Mutations in a minibinder designed against a Nisaea DUF6362 protein

The target was a DUF6362 family protein from Nisaea, or possibly one domain of it, and the binder was a helical miniprotein of 81 residues.

Target sequence: MTSTQIVPDPKWIKHYLKEAADTLHRLPRAYGKARLTAWPDVAQNSFAHEMSPGRTRPASPSPAAIDRLDESLGWMFACDQEQRIVVWARACGVAWRKLEDIDGRSHVTLRRIEDRGLAAIRDRLRKTPPPHVFRRPD

Starting binder: SEEELEALFKSLSKEERIQFAFMFTFSIVLGKNLEELLELFENDPEFVEFMDENSRVFFEYLGFGGDDDEDEEERRRRLRQ

Structure prediction before any mutation:
Amino acid sequence: MTSTQIVPDPKWIKHYLKEAADTLHRLPRAYGKARLTAWPDVAQNSFAHEMSPGRTRPASPSPAAIDRLDESLGWMFACDQEQRIVVWARACGVAWRKLEDIDGRSHVTLRRIEDRGLAAIRDRLRKTPPPHVFRRPD
Amino acid sequence: SEEELEALFKSLSKEERIQFAFMFTFSIVLGKNLEELLELFENDPEFVEFMDENSRVFFEYLGFGGDDDEDEEERRRRLRQ
């Protein structure tokens, strides 16, 4: 099999955005500390501690998955504000019914917004192809 | 502007960019754009305390990592054949 240029369609993009959201949720709390705010470390540590007593923890993300997360976050700036919210919500696994409750608009309208957001990301990636972290070795 | 937001994002370190991503999630829950959230996190300690106290509830409310509506819709369509 020869190496070929990735042609990122909306399904491919959505797949990696879902991976990115999963990676973000699985990161250790200290790694994800908000440096952009005065967020208290003690409260975040307490939150993480209370969530985990006696539960099996998910595996930590690989360095490659973190690199894909970082790259995928940049894609979100191809979207306008409303597209970004819908695209990211769906990547996070937010049910359509939940999103309707939050947003107030119909499922059909929200699907159109998602489709436009994914198309905007695709168009950006056609101009600037994704890095090797998304490619399979030959 | 979106251009200024992207420039800010690109000026951040990798760890800071990942931290910024929680703002995308908070935008969903709160119905606020990124500029509004940044301003609140930087300038409103009561907001920061509120988010810290309630962030677990927000993630549970969203069902983060839990549901896949595509599978449920597919299953419903098969049943309706």

The site was largely helical, with a hydrophobic surface formed by target Leu24, Leu73, Met76, Phe77, Ile85 and Trp88, bordered by loops and charged residues. All structures and binding outcomes described here were predicted rather than measured. A script chose the mutations, and each trial was compared with the template, the best design up to that point.

In the first trial, K10Y and F64Y together appeared binding-neutral in the prediction. Binder Tyr64, in a loop, kept the phenylalanine's contacts with target His25 and Cys92 and added a hydrogen bond to the backbone of target Ala21. Tyr10, in the binder's first helix, only grazed the target. Neither addition brought an evident benefit.

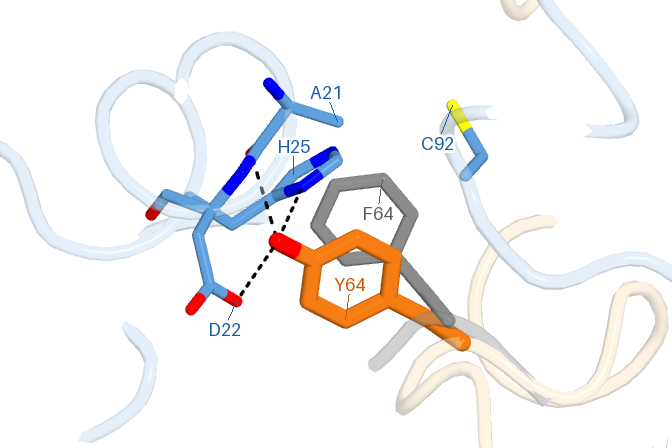
F64Y beside target Ala21, His25 and Cys92, with the old side chain in gray, the new one in orange and target residues in blue. In every panel, a dashed line is a polar contact in that particular model; some don't hold up in repeat predictions, and the text doesn't count them.

The A21K, D68S and D69I variant was predicted to be a far weaker binder than the template, and yielded no reliable complex. Ala21, in the binder's second helix, had rested against target Leu24 and Leu73, where a long, charged lysine would plausibly fit poorly. The two binder aspartates had made little or no contact.

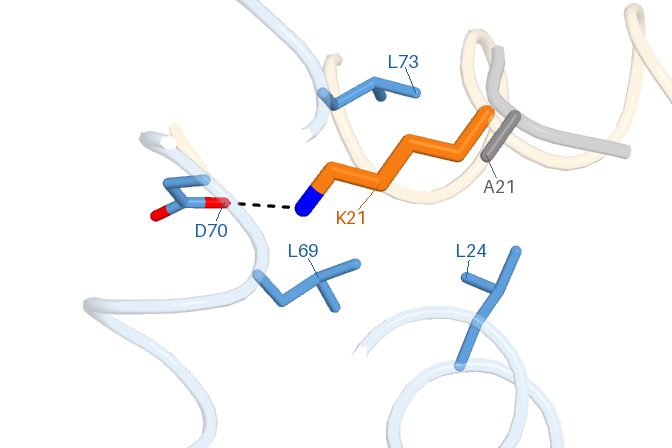
A21K with target Leu24, Leu69, Asp70 and Leu73.

With I28F, V48I and R76G, the modelled complex seemed more loosely bound. Ile28, in the binder's second helix, had lain against target Trp88 and Ala89. Phenylalanine reached Ile85, Val94, Leu99 and Ile102 but left Trp88, and the binder moved, suggesting that the ring did not fit the original arrangement. Neither of the other new residues held a contact.

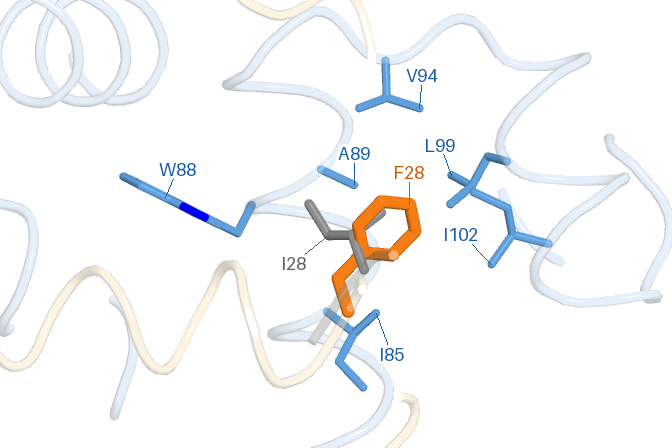
I28F among target Ile85, Trp88, Ala89, Val94, Leu99 and Ile102.

Once S27F and R76Y were introduced, binding was expected to decrease. Binder Phe27 touched target Ile85 as the serine had, while position 76 stayed clear of the target. However, binder Phe24 lost target Leu73, Met76 and Phe77, perhaps because the added bulk nearby displaced the second helix.

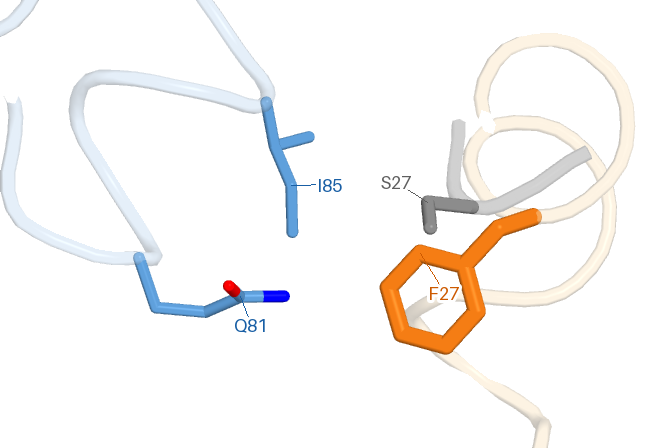
S27F beside target Gln81 and Ile85.

Taken together, Q19H and F24M were predicted to disfavor binding. In the binder's second helix, His19 lost the glutamine's hydrogen bond to the backbone of target Gly32. Met24 retained target Met76, Arg84 and Trp88, but lacked the phenylalanine's contacts with Leu73 and Phe77. Either loss could have mattered.

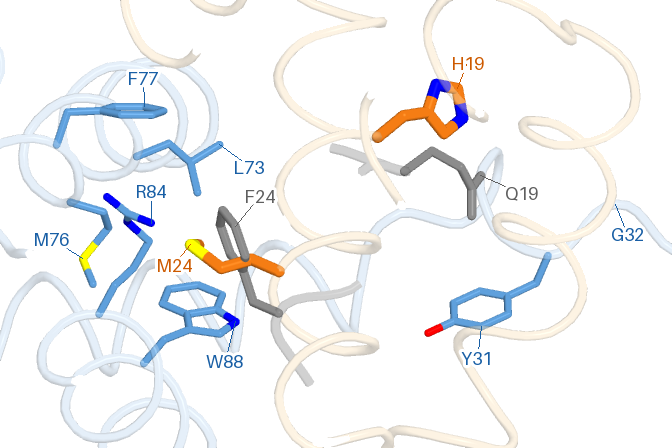
F24M and Q19H with target Gly32, Leu73, Met76, Phe77, Arg84 and Trp88.

The F22T, E42I and D69W variant was much like the template in predicted binding. The smaller Thr22, in the binder's second helix, loosened the contact with target Leu24, and the other new side chains found no partner. Binder Leu5 and Leu34 settled against target Phe77, which may have compensated.

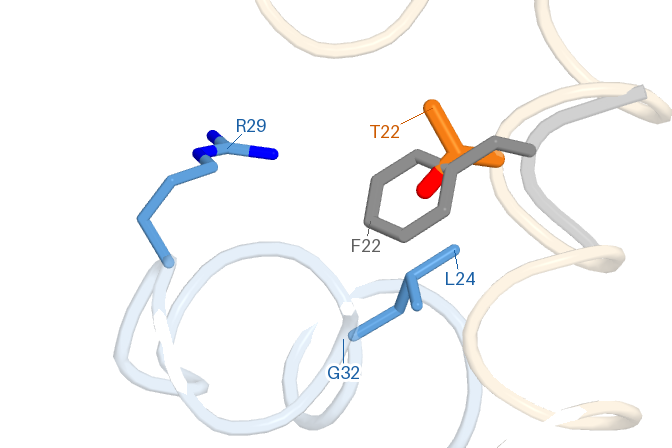
F22T near target Leu24, Arg29 and Gly32.

With L12M and A21M, the computed complex seemed less tightly bound. Binder Met12 gave up a faint loop contact with target Leu36. Met21 kept target Leu73 and exchanged Leu24 for Trp88, while binder Phe24 again lost Leu73, Met76 and Phe77. The flexible methionine was apparently accommodated only by repositioning the helix.

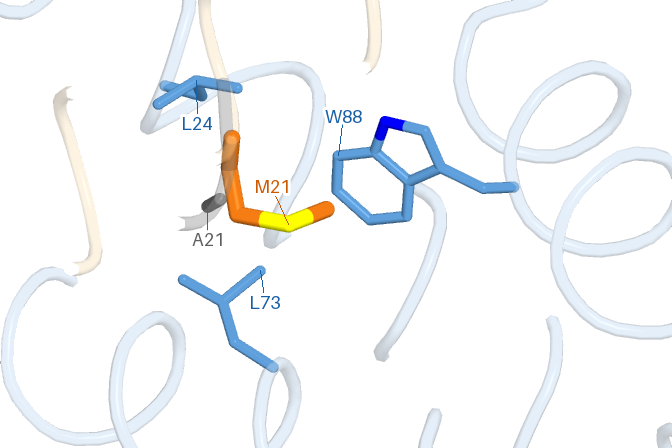
A21M with target Leu24, Leu73 and Trp88.

After A21I, L38I and E73D, binding was expected to fall sharply, and no dependable arrangement emerged. Binder Leu38 and Glu73 had been marginal to the interface, so the likeliest cause was isoleucine crowding the space that alanine had occupied against the target's leucines.

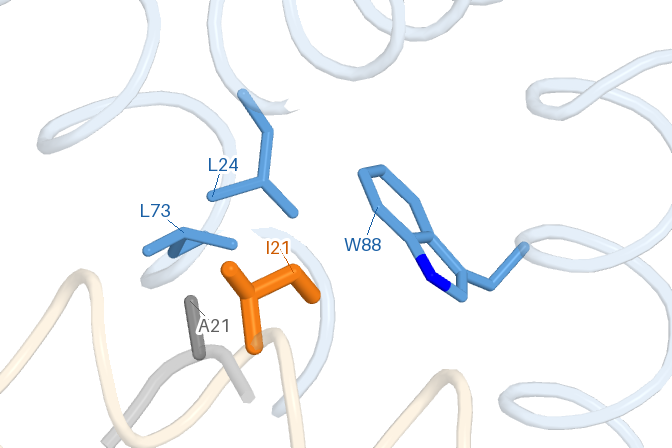
A21I with target Leu24, Leu73 and Trp88.

As a pair, F20W and E42Q appeared neutral for predicted binding. Trp20, in the binder's second helix, kept target Leu36 and also reached Phe77, while Gln42 in the third helix met target Ala38. There seemed to be room for a larger ring, but no clear reward.

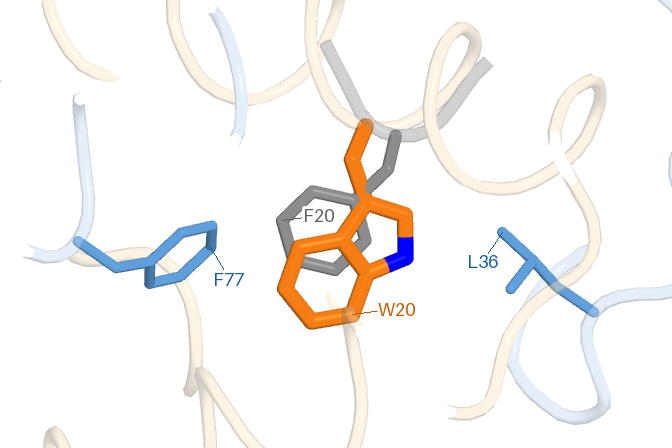
F20W with target Leu36 and Phe77.

The A21V and E73N variant was predicted to bind far more weakly, with no credible placement on the target. Binder Glu73 had no lasting contact to lose, which again implicated position 21. Even valine may have been too wide, since it branches close to the backbone, as isoleucine does.

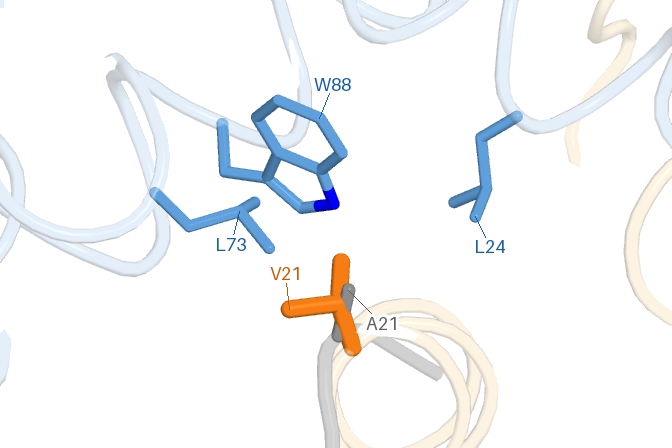
A21V with target Leu24, Leu73 and Trp88.

With D52V and R76K, the modelled complex seemed about as tightly bound as before. Asp52, in the binder's fourth helix, had only brushed target Pro40, and neither replacement engaged the target, consistent with peripheral roles in this template.

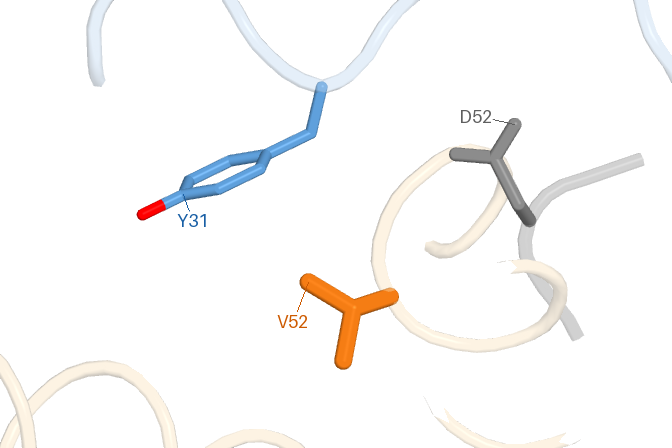
D52V near target Tyr31, with the old binder superimposed on the new pose.

Once F24M and F41L were made, binding was expected to weaken. Binder Met24 again missed target Leu73 and Phe77, and Leu41, in the third helix, lost the phenylalanine's contacts with target Thr37 and Trp39. The recurring setback with F24M suggested that the broad aromatic ring mattered, although it was never changed alone.

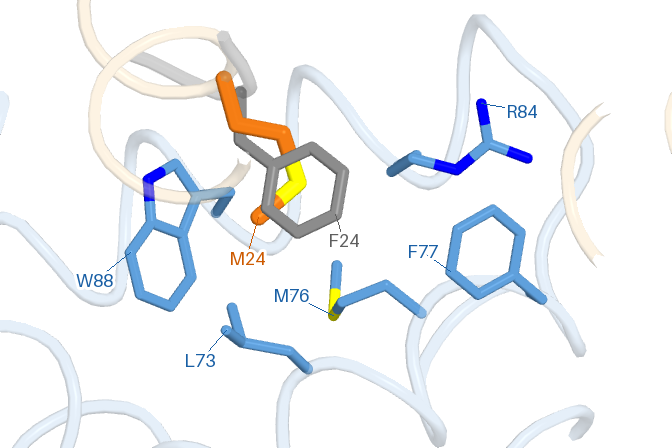
F24M with target Leu73, Met76, Phe77, Arg84 and Trp88.

In combination, E2V, E15T and F64N were predicted to disfavor binding. Val2, in the binder's first helix, could not form the glutamate's salt bridge with target Arg84, and binder Asn64 lost target His25 and Cys92. Binder Thr15 merely skimmed target Tyr31 and Ala34, offering little in return.

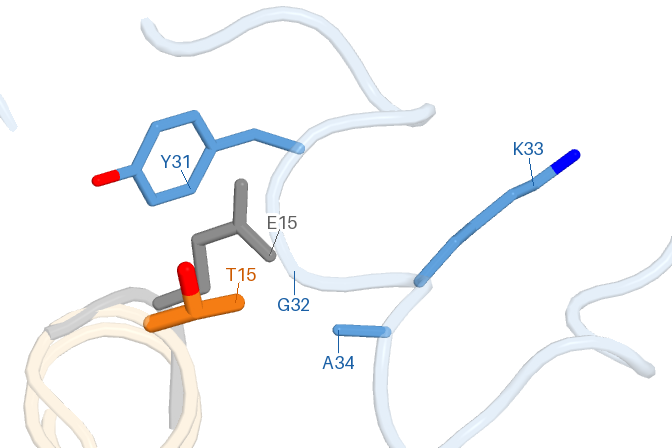
E15T beside target Tyr31, Gly32, Lys33 and Ala34.

The E16L and M23E variant was a much weaker predicted binder than the template. In the binder's second helix, Leu16 forfeited a salt bridge with target Arg35. Glu23 made no contact but placed a charge next to binder Phe24, which lost target Leu73, Met76 and Phe77. Either mutation might have unsettled the helix.

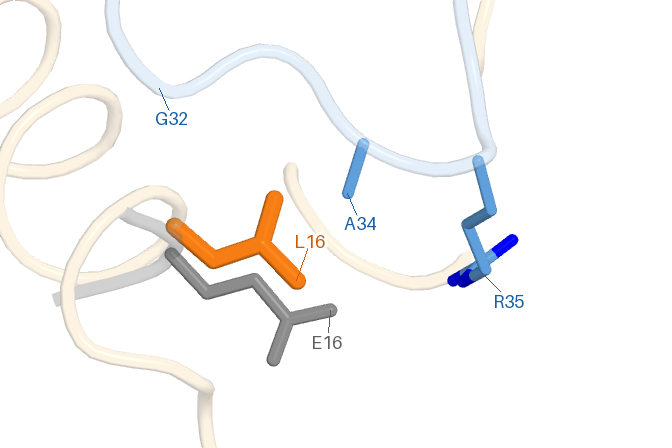
E16L beside target Gly32, Ala34 and Arg35.

With E2N, S55K and F64E, the modelled complex seemed more tightly bound, and this variant became the template. Binder Asn2 replaced the salt bridge to target Arg84 with a hydrogen bond, and also bonded to the backbone of target Phe77 and Cys79. These bonds, which a valine side chain cannot make, may have anchored the first helix, where Leu5 now met Phe77. Binder Lys55 lightly touched target Phe47, and Glu64 left target His25 and Cys92 for the vicinity of Lys98. The separate contributions remained unresolved.

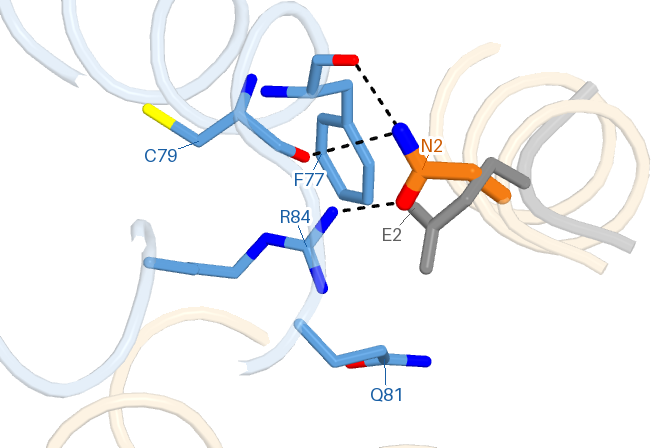
E2N with target Phe77, Cys79, Gln81 and Arg84.

Once A21G and G63R were added, binding was expected to increase, and both were carried forward. Binder Gly21 made only slight contact with the target's leucines, yet binder Phe9 gained target Gly74 and binder Phe20 gained Phe77. Removing the methyl group may have let the helices seat more closely, in keeping with the poorer results for every larger residue tried. However, Arg63, in the binder's fourth helix, made a new contact with target Cys92 and could also explain the gain.

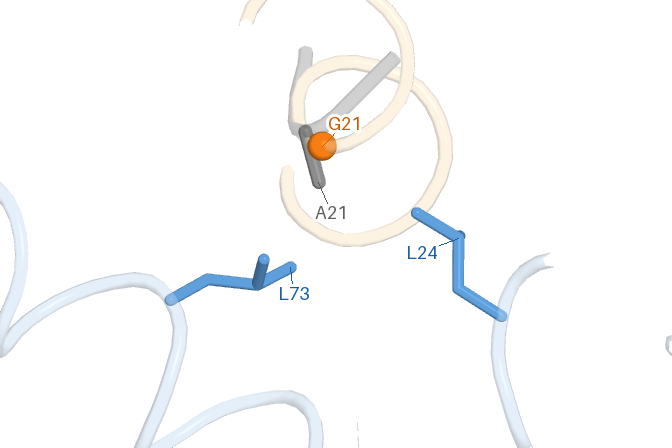
A21G beside target Leu24 and Leu73.

Jointly, Q19F and T25Q were predicted to disfavor binding strongly. Binder Gln19 was by now only loosely engaged, as was its replacement. Binder Thr25, however, had hydrogen-bonded to target His25 and Trp88, and the longer glutamine kept neither bond, probably the greater loss. As the binder moved, its Glu64 also lost a salt bridge with target Lys98.

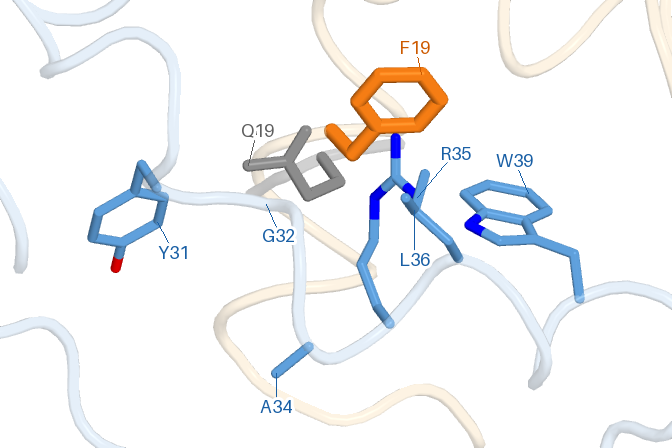
Q19F with target Tyr31, Ala34, Arg35 and Leu36.

The best design therefore carried E2N, A21G, S55K, G63R and F64E. Its interface was modelled with confidence, and its predicted binding was far better than that of the starting design.

Final binder: SNEELEALFKSLSKEERIQFGFMFTFSIVLGKNLEELLELFENDPEFVEFMDENKRVFFEYLREGGDDDEDEEERRRRLRQ

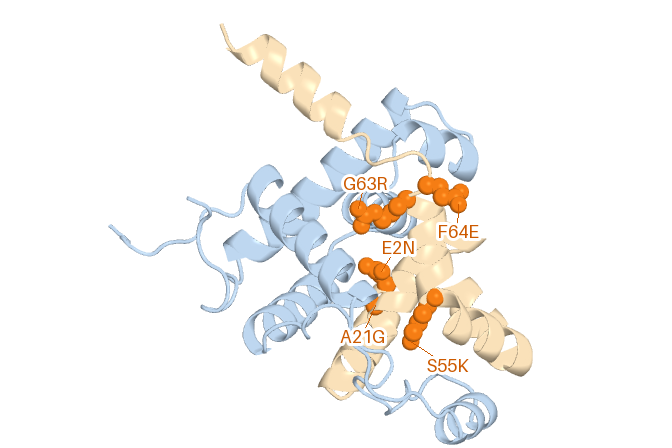
The final complex, with the target in pale blue, the binder in pale orange and side chains that differ from the start as orange spheres.

The predictions favored a binder whose second helix lay close against the target's hydrophobic surface. This meant an aromatic ring at binder position 24, spanning target Leu73, Met76, Phe77 and Trp88, with glycine or alanine at 21, a short hydrogen-bonding threonine at 25, a small residue at 27 and isoleucine at 28. At the edges, the favored design used binder Asn2 to bond to the target backbone, Arg63 to cover target Cys92, and Glu64 to pair with target Lys98, while retaining salt bridges to target Asp67, Asp70 and Arg124. Since mutations always came in groups, these preferences remain inferences. The predictions argued most consistently against anything larger than alanine at binder position 21, and also against bulky rings at 27 or 28, a charge at 23, and changes that pulled Phe24 away from target Leu73 and Phe77.